User: The target is a bacterial cupin domain-containing protein: MTTSTEGRTVTDSASDDGRPAVVLHASEITPRQRGGGARTIPLVSQQVGAKDFLNGITMFAPGSAIPEHIHNCDESVLILKGSAVAHIDGKQYPVSVGDNSFIPAGIQHFFHNTSETEELHIFWTYASTDATRTVIATGVTTRIDEEHGTNIA

The starting binder is a nanobody, numbered sequentially along its chain: QVQLQESGGGLVQPGGSLRLSCAASGSISRINIMGWYRQTPGNQRELVATITSGGGTYYADSLKGRFTISRENAENTVYLQMNSLKPEDTAIYYCKYVRVSSPSRGKDYWGQGTQVTVSS

A model of the two together, with the target as the first chain:
């Protein structure tokens, strides 16, 4: 018997720890509003049984960015659609579809969608289910899973 | 727990300079943000500058060019170099430490403040 919850198909699996495998259908997941012209589709999270990482897709409206920040864990960012300027460690890097950034824990960064007309889509992975974001201008820290509504505690 | 020790405040003439320091001790996280805020009577604390454990800096727009934040790698100590001081810079300056660690949320720690007075 398989069950379905927003945008996922749960398999009948016999994993050693009772965690079923899932397929996550991004087109069927309601994006979460992030403010500042950003929307996020969470994918892998503790809600689906992940223990070691989080991932998802963030879509940035033309001209948008989120404030410069750091994480408590490593991050991988792949460009899925559009182009951006990646601000990493105080330097700027033009990036486009297929480019991937590795951002170590504690390194300040943000991505800026410099297009006046097109969305930027990024696929990000955080190397911890306890990942946080700390905005450097304010010092405010939030859990990524709280920002995305995927926390379980 | 994190303790913050501020120093370097005092009385200075307009146009002068001061260097504030803040040493963090206790349960120091590898990833953190330290910074300086200031407060005048009747007003909220306002950002002056922040610096990450990786060396990234952020300054309040109104203070760019006159103030410089820096930190010493081994000692968890941050400095605020304040140049071309004006009477409007008179305030209590507070050091802030933000823990950035897994699995817990960051937590803010504040120093007791050091008075800076710019007066002729």
């Amino acid at each position: 018997m398989t069950t379905s919850t927003e945008g996922r198909t749960v398999t009948d699996s016999a994993s050693d720890d009772g965690r079923p495998a899932v397929v996550l259908h991004a087109s069927e997941i309601t994006p979460r509003q992030r403010g500042g012209g950003a929307r996020t589709i969470p994918l892998v999270s503790q809600q689906v049984g992940a223990k070691d990482f989080l991932n998802g897709i963030t879509m940035f409206a033309p001209g948008s960015a989120i404030p410069e920040h750091i994480h408590n864990c490593d991050e991988s960012v792949l460009i899925l659609k559009g182009s951006a300027v990646a601000h990493i460690d105080g330097k700027q890097y033009p990036v486009s579809v297929g480019d991937n950034s590795f951002i170590p824990a504690g390194i300040q960064h943000f991505f800026h969608n410099t297009s006046e007309t097109e969305e930027l889509h990024i696929f990000w992975t955080y190397a911890s289910t306890d990942a946080t974001r700390t905005v450097i201008a304010t010092g405010v820290t939030t859990r990524i899973d709280e920002e995305h509504g995927t926390n379980i505690a | 727990q994190v303790q913050l020790q501020e120093s370097g405040g005092g009385l200075v003439q307009p146009g002068g300079s001061l260097r504030l320091s803040c040493a963090a001790s206790g349960s120091i996280s590898r990833i953190n943000i330290m910074g300086w805020y200031r407060q005048t009577p009747g007003n909220q604390r306002e950002l002056v500058a922040t610096i990450t454990s990786g060396g990234g800096t952020y300054y309040a727009d109104s203070l760019k060019g006159r103030f410089t934040i820096s930190r010493e790698n081994a000692e968890n100590t941050v400095y605020l170099q304040m140049n071309s001081l004006k009477p409007e810079d008179t305030a209590i300056y507070y050091c802030k430490y933000v823990r950035v660690s897994s699995p817990s949320r960051g937590k803010d720690y504040w120093g007791q403040g050091t008075q800076v007075t710019v007066s002729s």

Every structure and binding verdict here comes from computation rather than experiment.

Take serine in place of binder Lys96, which hydrogen-bonds to target Thr138's backbone. Does it favour or disfavour predicted binding?

Reply: It disfavours predicted binding, so the starting design remains the template. The mutant has no reliable pose, leaving the cause unclear.

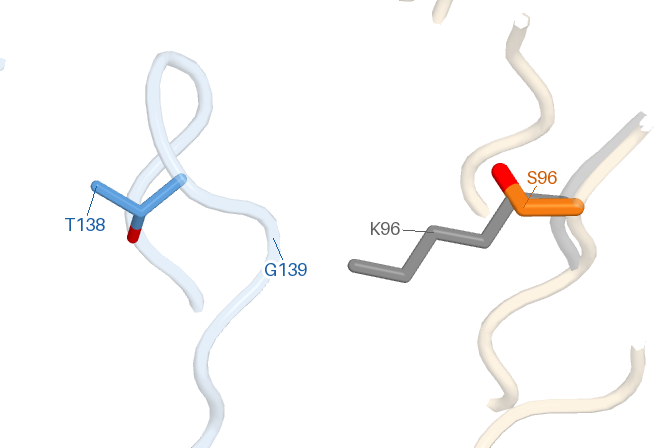
Serine replaces binder Lys96 near target Thr138 and Gly139, with the old side chain gray, the new orange and the target blue. Dashes in these pictures mark polar contacts in a single prediction; the text follows the consensus of the predictions, so the two can differ.

User: True or false: isoleucine in place of binder Val98, which rests on target Gly139, would boost predicted affinity.

Reply: True, predicted affinity rises greatly, and this becomes the template. Ile98 still meets target Gly139, probably filling the space better. Along CDR3, binder Arg99 and Val100 gain backbone hydrogen bonds to target Thr141 and Thr132, though binder Thr50 and Lys96 lose their bonds.

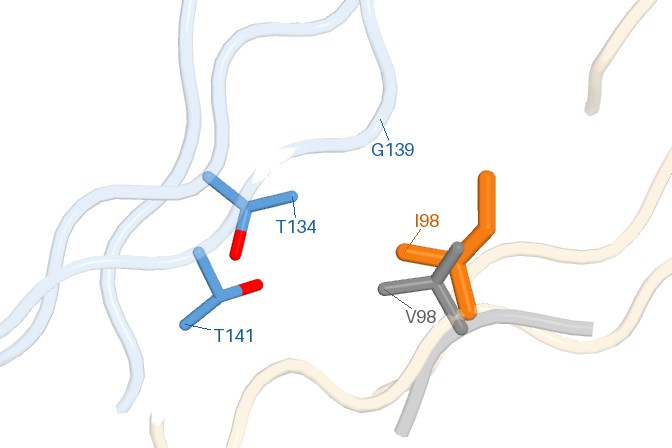
Isoleucine replaces binder Val98 near target Thr134, Gly139 and Thr141.

User: Next are phenylalanine in place of both Tyr58 and Ile98, and tyrosine in place of Ser104. The originals contact target Ile136 and Ala137, Gly139, and Thr141, respectively. Is this predicted to be neutral?

Reply: No, it is predicted to be very detrimental. No dependable pose emerges; the added rings may crowd CDR3.

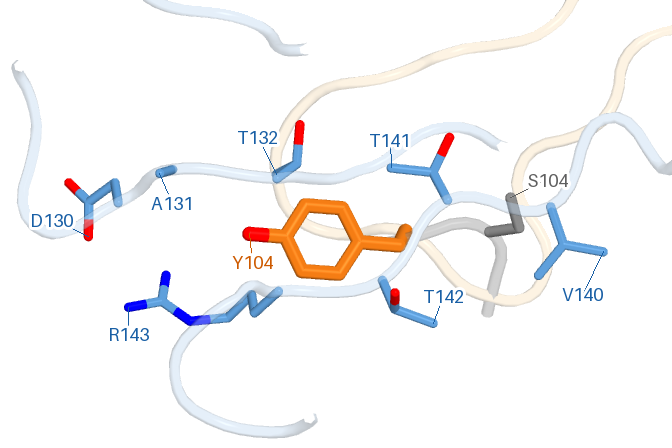
Tyrosine replaces binder Ser104, overlaid on the earlier pose near target Thr132 and Thr141.

User: Binder Ile31 lies against target Ala105 and Gly106. True or false: with tryptophan in its place, modelled binding falls short of the template's.

Reply: True, modelled binding is far weaker. The mutant cannot be placed reliably; tryptophan is plausibly too bulky for this target loop.

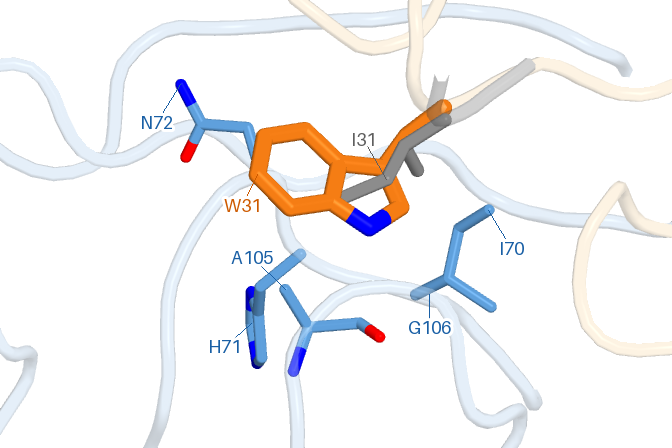
Tryptophan replaces binder Ile31 near target Asn72, Ala105 and Gly106.

User: Consider serine in place of Arg30, valine of Ile98, glycine of Pro103 and asparagine of Asp108. Only Ile98 and Pro103 steadily touch the target, at Gly139 and Arg143. Would predicted binding be worse or better?

Reply: Much worse, by prediction. Binder Gly103 makes backbone bonds to target Asp130 and Arg143, but those that arrived with Ile98 disappear, suggesting the return to valine contributes.

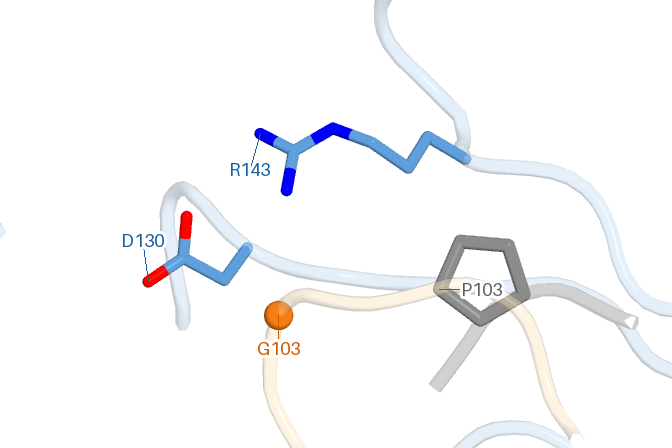
Glycine replaces binder Pro103 near target Asp130 and Arg143, with the old binder overlaid on the new pose.

User: Now glutamine in place of Ile33, leucine of Thr57 and tyrosine of Ser104. On the target, the first original meets Ile70 and Thr134, the second grazes Gln108, and the third bonds to Thr141. Is this deleterious to computed binding?

Reply: Yes, computed binding drops sharply. The pose shifts: binder Gln33 bonds to target Ile136's backbone and Tyr104 to target Asp130, while binder Arg99 and Val100 lose their backbone bonds. The new bonds apparently cannot compensate.

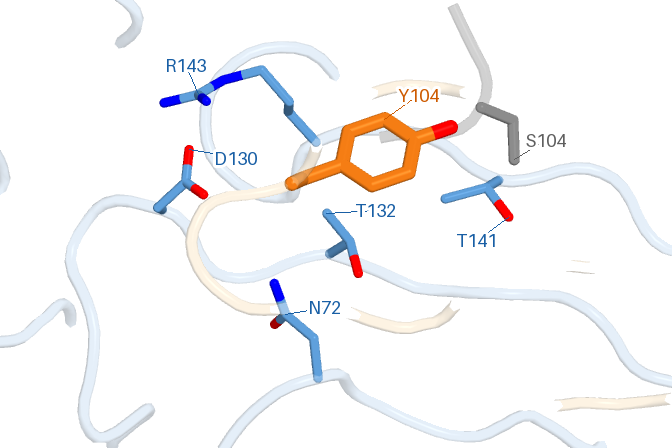
Tyrosine replaces binder Ser104 near target Asp130, Thr132 and Thr141, with the old binder overlaid on the new pose.

User: Take tyrosine in place of Ile98, proline of Arg99, glutamine of Pro103 and serine of Arg105. The originals touch target Gly139, Thr141, Arg143 and, faintly, Glu146. Does this favour or disfavour predicted binding?

Reply: It strongly disfavours predicted binding, with no trustworthy pose. Proline lacks a backbone NH, which might disrupt pairing with the target strand, but no edit is isolated.

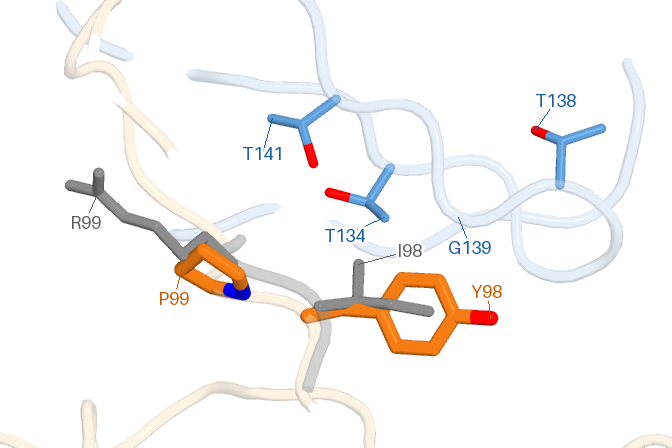
Tyrosine and proline replace binder Ile98 and Arg99 near target Gly139 and Thr141.

User: True or false: glutamine in place of Ile33, aspartate of Pro103 and histidine of Ser104 would boost predicted affinity. The originals meet target Ile70 and Thr134, Arg143, and Thr141.

Reply: False; predicted affinity falls steeply. The pose is too uncertain to say why.

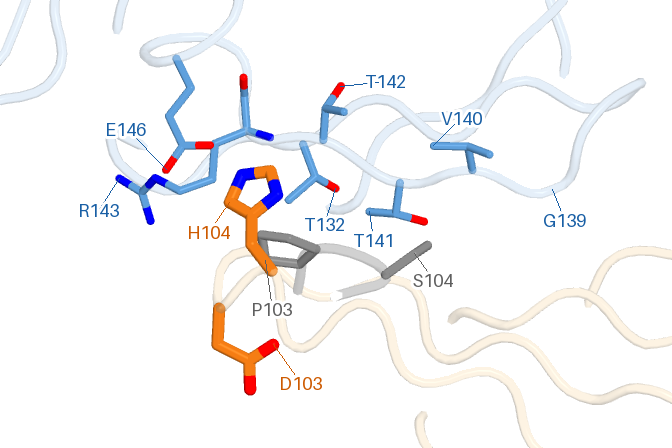
Histidine and aspartate replace binder Ser104 and Pro103, overlaid on the earlier pose near target Thr141 and Arg143.

User: Consider asparagine in place of Gly54, tyrosine of Gly56 and glutamine of Ser101. Gly54 has no steady contact, Gly56 grazes target Gln108, and Ser101 brushes target Asn72 and Thr132. Is this predicted to be neutral?

Reply: No, it is predicted to be beneficial, and becomes the template. Tyr56 lies against target Glu68, Gln108 and Ile136, hydrogen-bonding to the glutamate, while Asn54 makes only light contact. Binder Gln101 and Ser102 bond to target Asn72 and Arg143, though binder Ser104 releases target Thr141. The added CDR2 surface probably helps.

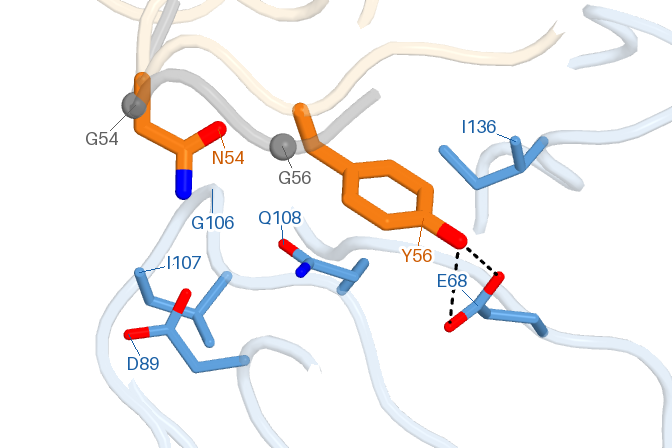
Tyrosine and asparagine replace binder Gly56 and Gly54 near target Glu68, Gln108 and Ile136.

User: Next, leucine in place of Ile31, phenylalanine of Asn54, tryptophan of Tyr58 and threonine of Val100. The first two sit by target Gly106, Tyr58 on target Ile136 and Ala137, and Val100 on target Ile70 and Asn72. True or false: modelled binding falls short of the template's.

Reply: True, modelled binding is much weaker. Thr100 keeps its backbone bond but loses valine's packing, and binder Tyr56 leaves target Glu68 and Ile136. Either loss could contribute.

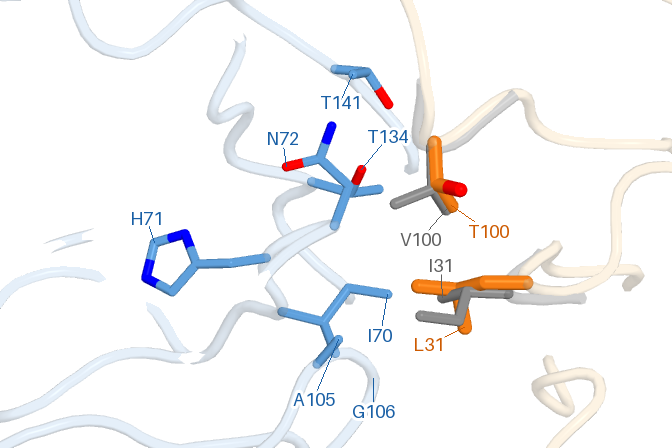
Threonine and leucine replace binder Val100 and Ile31 near target Ile70, Asn72 and Gly106.

User: Take arginine in place of Asn54, serine of Tyr56, tryptophan of Tyr58 and glutamine of Pro103. Their target contacts include Asp89 (faintly), Glu68, Ala137 and Thr141, respectively. Would predicted binding be worse or better?

Reply: The prediction is far worse. Arg54 forms a salt bridge with target Asp89, but Ser56 misses target Glu68 and Ile136, and Gln103 has no steady partner. The new charge pair seemingly cannot replace lost packing.

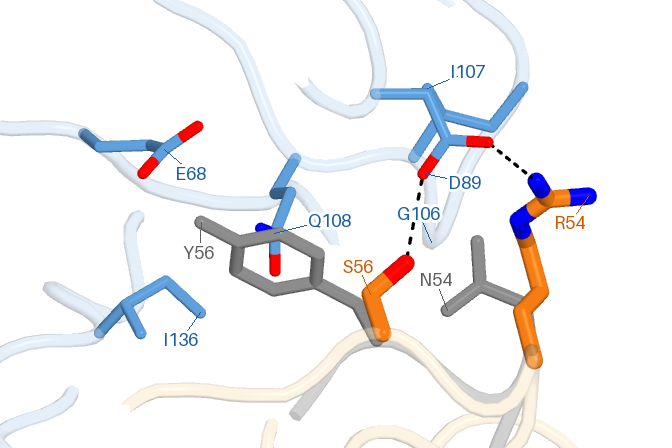
Serine and arginine replace binder Tyr56 and Asn54 near target Glu68, Asp89 and Gln108.

User: Now valine in place of Ile31, tyrosine of Thr50 and phenylalanine of Arg99. The originals meet target Ala105 and Gly106, Ile136 (lightly), and Thr141. Is this deleterious to computed binding?

Reply: Yes, computed binding suffers badly. Val31 and Phe99 keep those contacts and Tyr50 presses on target Ile136 and Gly139, but binder Val100 loses target Ile70 and Asn72, a possible cause.

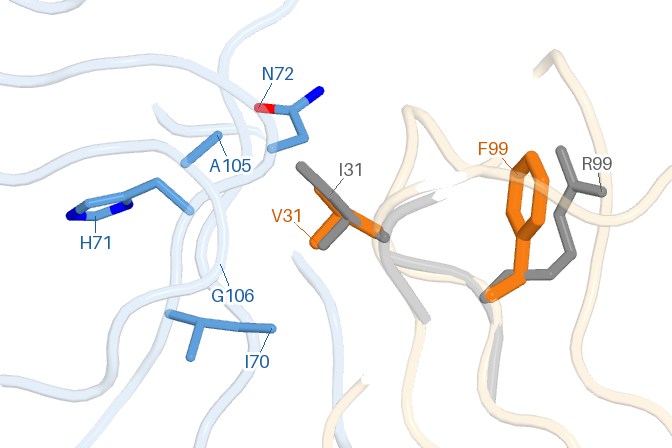
Valine and phenylalanine replace binder Ile31 and Arg99, shown with target Ile70, Asn72 and Gly106.

User: Binder Ile33 rests on target Ile70 and Thr134. Does valine in its place favour or disfavour predicted binding?

Reply: It disfavours predicted binding. One carbon smaller, valine only skims both residues, so isoleucine's reach seems to matter.

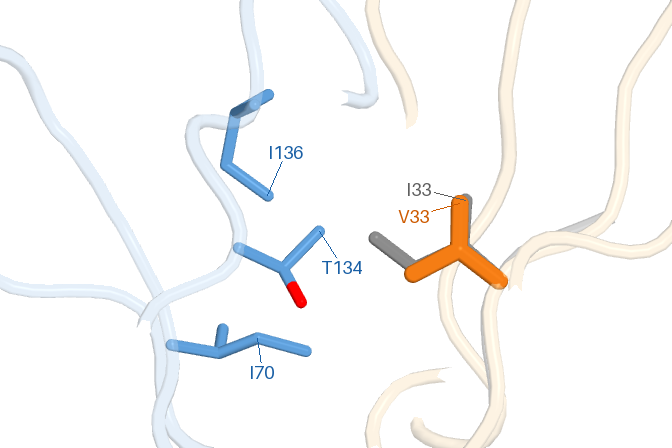
Valine replaces binder Ile33 near target Ile70, Thr134 and Ile136.

User: True or false: glutamate in place of Tyr58, serine of both Arg99 and Gln101, and arginine of Ser102 would boost predicted affinity. Tyr58 covers target Ile136 and Ala137; the others bond to target Thr141, Asn72 and Arg143.

Reply: False; predicted affinity goes down. Glu58 gives up that packing and approaches target Glu68, probably repelling it. The bonds to target Asn72 and Arg143 also go.

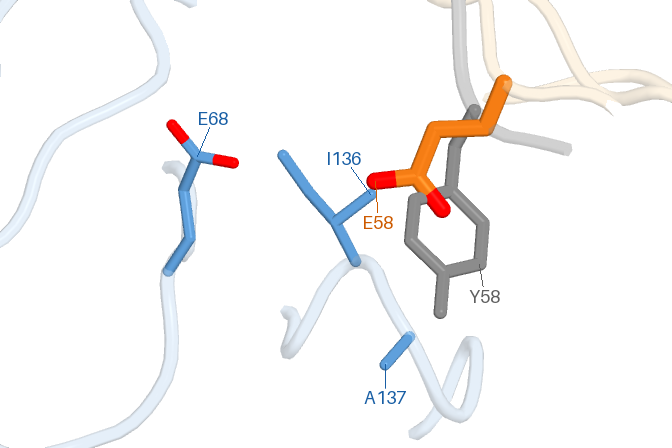
Glutamate replaces binder Tyr58 near target Glu68, Ile136 and Ala137.

User: Consider glycine in place of Asn54, Tyr56 and Arg99, and serine in place of Gln101. The first two adjoin target Gln108; the others bond to target Thr141 and Asn72. Is this predicted to be neutral?

Reply: No, it is predicted to be highly detrimental. These positions lose nearly all contact, and binder Val100 loses its backbone bond. Besides undoing three retained edits, the mutant may loosen CDR3 through the flexible Gly99.

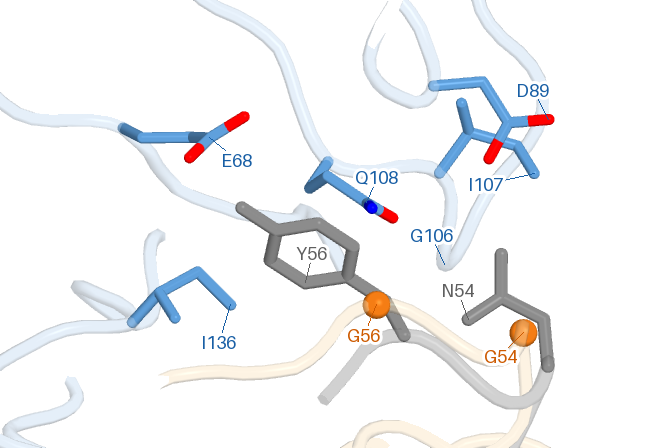
Glycines replace binder Tyr56 and Asn54 near target Glu68, Gln108 and Ile136.

User: Next, serine in place of Arg99, threonine of Gln101, and arginine of both Ser102 and Pro103. Together the originals contact target Asn72, Thr141 and Arg143. True or false: modelled binding falls short of the template's.

Reply: True, modelled binding falls far short. Binder residues 101 to 103 gather at target Asn72, and the backbone bonds to target Thr141 and Thr132 vanish, suggesting CDR3 peels away from those strands.

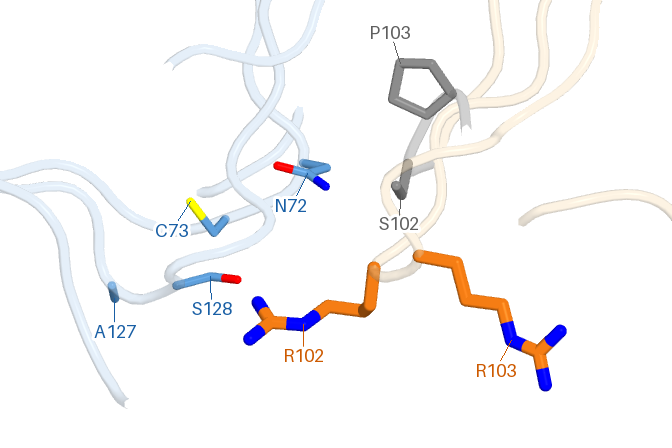
Arginines replace binder Ser102 and Pro103 near target Asn72, with the old binder overlaid on the new pose.

User: Take valine in place of Ile31, phenylalanine of Tyr56, methionine of Tyr58 and threonine of Arg99. Their target partners include Gly106, Glu68, Ile136 and Thr141, respectively. Would predicted binding be worse or better?

Reply: Worse, by prediction. Most contacts persist, although hydrogen bonds to target Glu68 and Arg143 go. The contacts do not single out a cause.

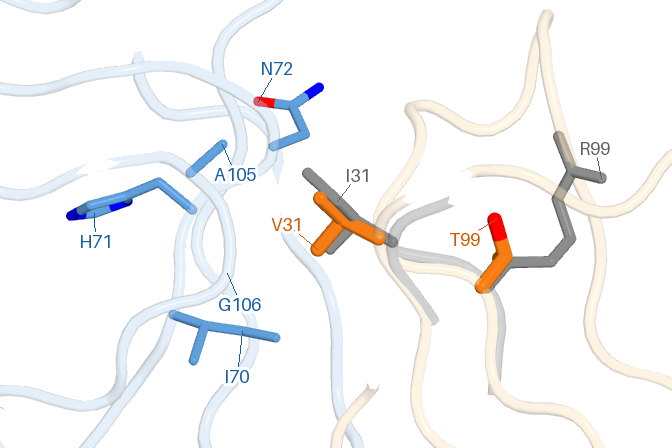
Valine and threonine replace binder Ile31 and Arg99, shown with target Ala105 and Gly106.

User: Now serine in place of Asn54, phenylalanine of Tyr56, threonine of Ser102 and asparagine of Ser104. Asn54 brushes the target around Gly106, Tyr56 and Ser102 bond to target Glu68 and Arg143, and Ser104 has no steady contact. Is this deleterious to computed binding?

Reply: No; computed binding improves, making this the template. Ser54 bonds to target Gly106's backbone, and Phe56 keeps tyrosine's packing, suggesting the hydroxyl is dispensable. Thr102 makes only light contact, but Asn104 bonds to the backbone of target Gly139 and Thr141, and binder Arg105 forms a salt bridge with target Glu146. Firmer strand pairing may help, though no edit can take sole credit.

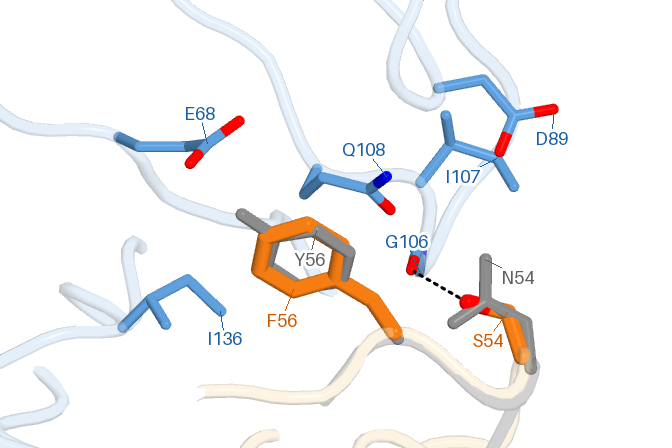
Phenylalanine and serine replace binder Tyr56 and Asn54 near target Glu68, Gly106 and Gln108.

User: Which design is best overall?

Reply: That latest template, with a confidently modelled interface and far better predicted binding than the start: QVQLQESGGGLVQPGGSLRLSCAASGSISRINIMGWYRQTPGNQRELVATITSSGFTYYADSLKGRFTISRENAENTVYLQMNSLKPEDTAIYYCKYIRVQTPNRGKDYWGQGTQVTVSS

Its retained edits are Ser54, Phe56, Ile98, Gln101, Thr102 and Asn104.

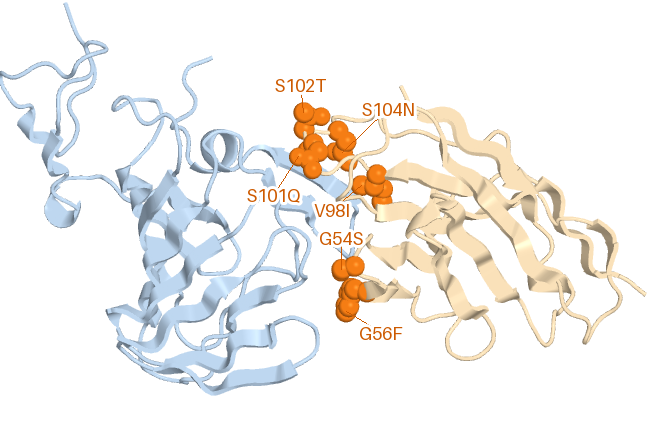
The final complex, with the target pale blue, the binder pale orange and side chains that differ from the start as orange spheres.

User: What does this target want from a binder?

Reply: The predictions favour a CDR3 hydrogen-bonded along the target's strands at Thr132 and Gly139 to Thr141, through binder Arg99, Val100 and Asn104, with nonpolar packing alongside. Single edits support isoleucine over valine at binder positions 98 and 33, and over tryptophan at 31. Combined edits suggest keeping binder Val100, Pro103 and Tyr58, with an aromatic ring at 56 and compact polar side chains at 54 and 104.

The predictions disfavour bulk at binder position 31 and, in the starting design, serine at 96. Less certainly, they disfavour rings at 98 or 104, glycine or proline at 99, and negative charge at 58 beside target Glu68.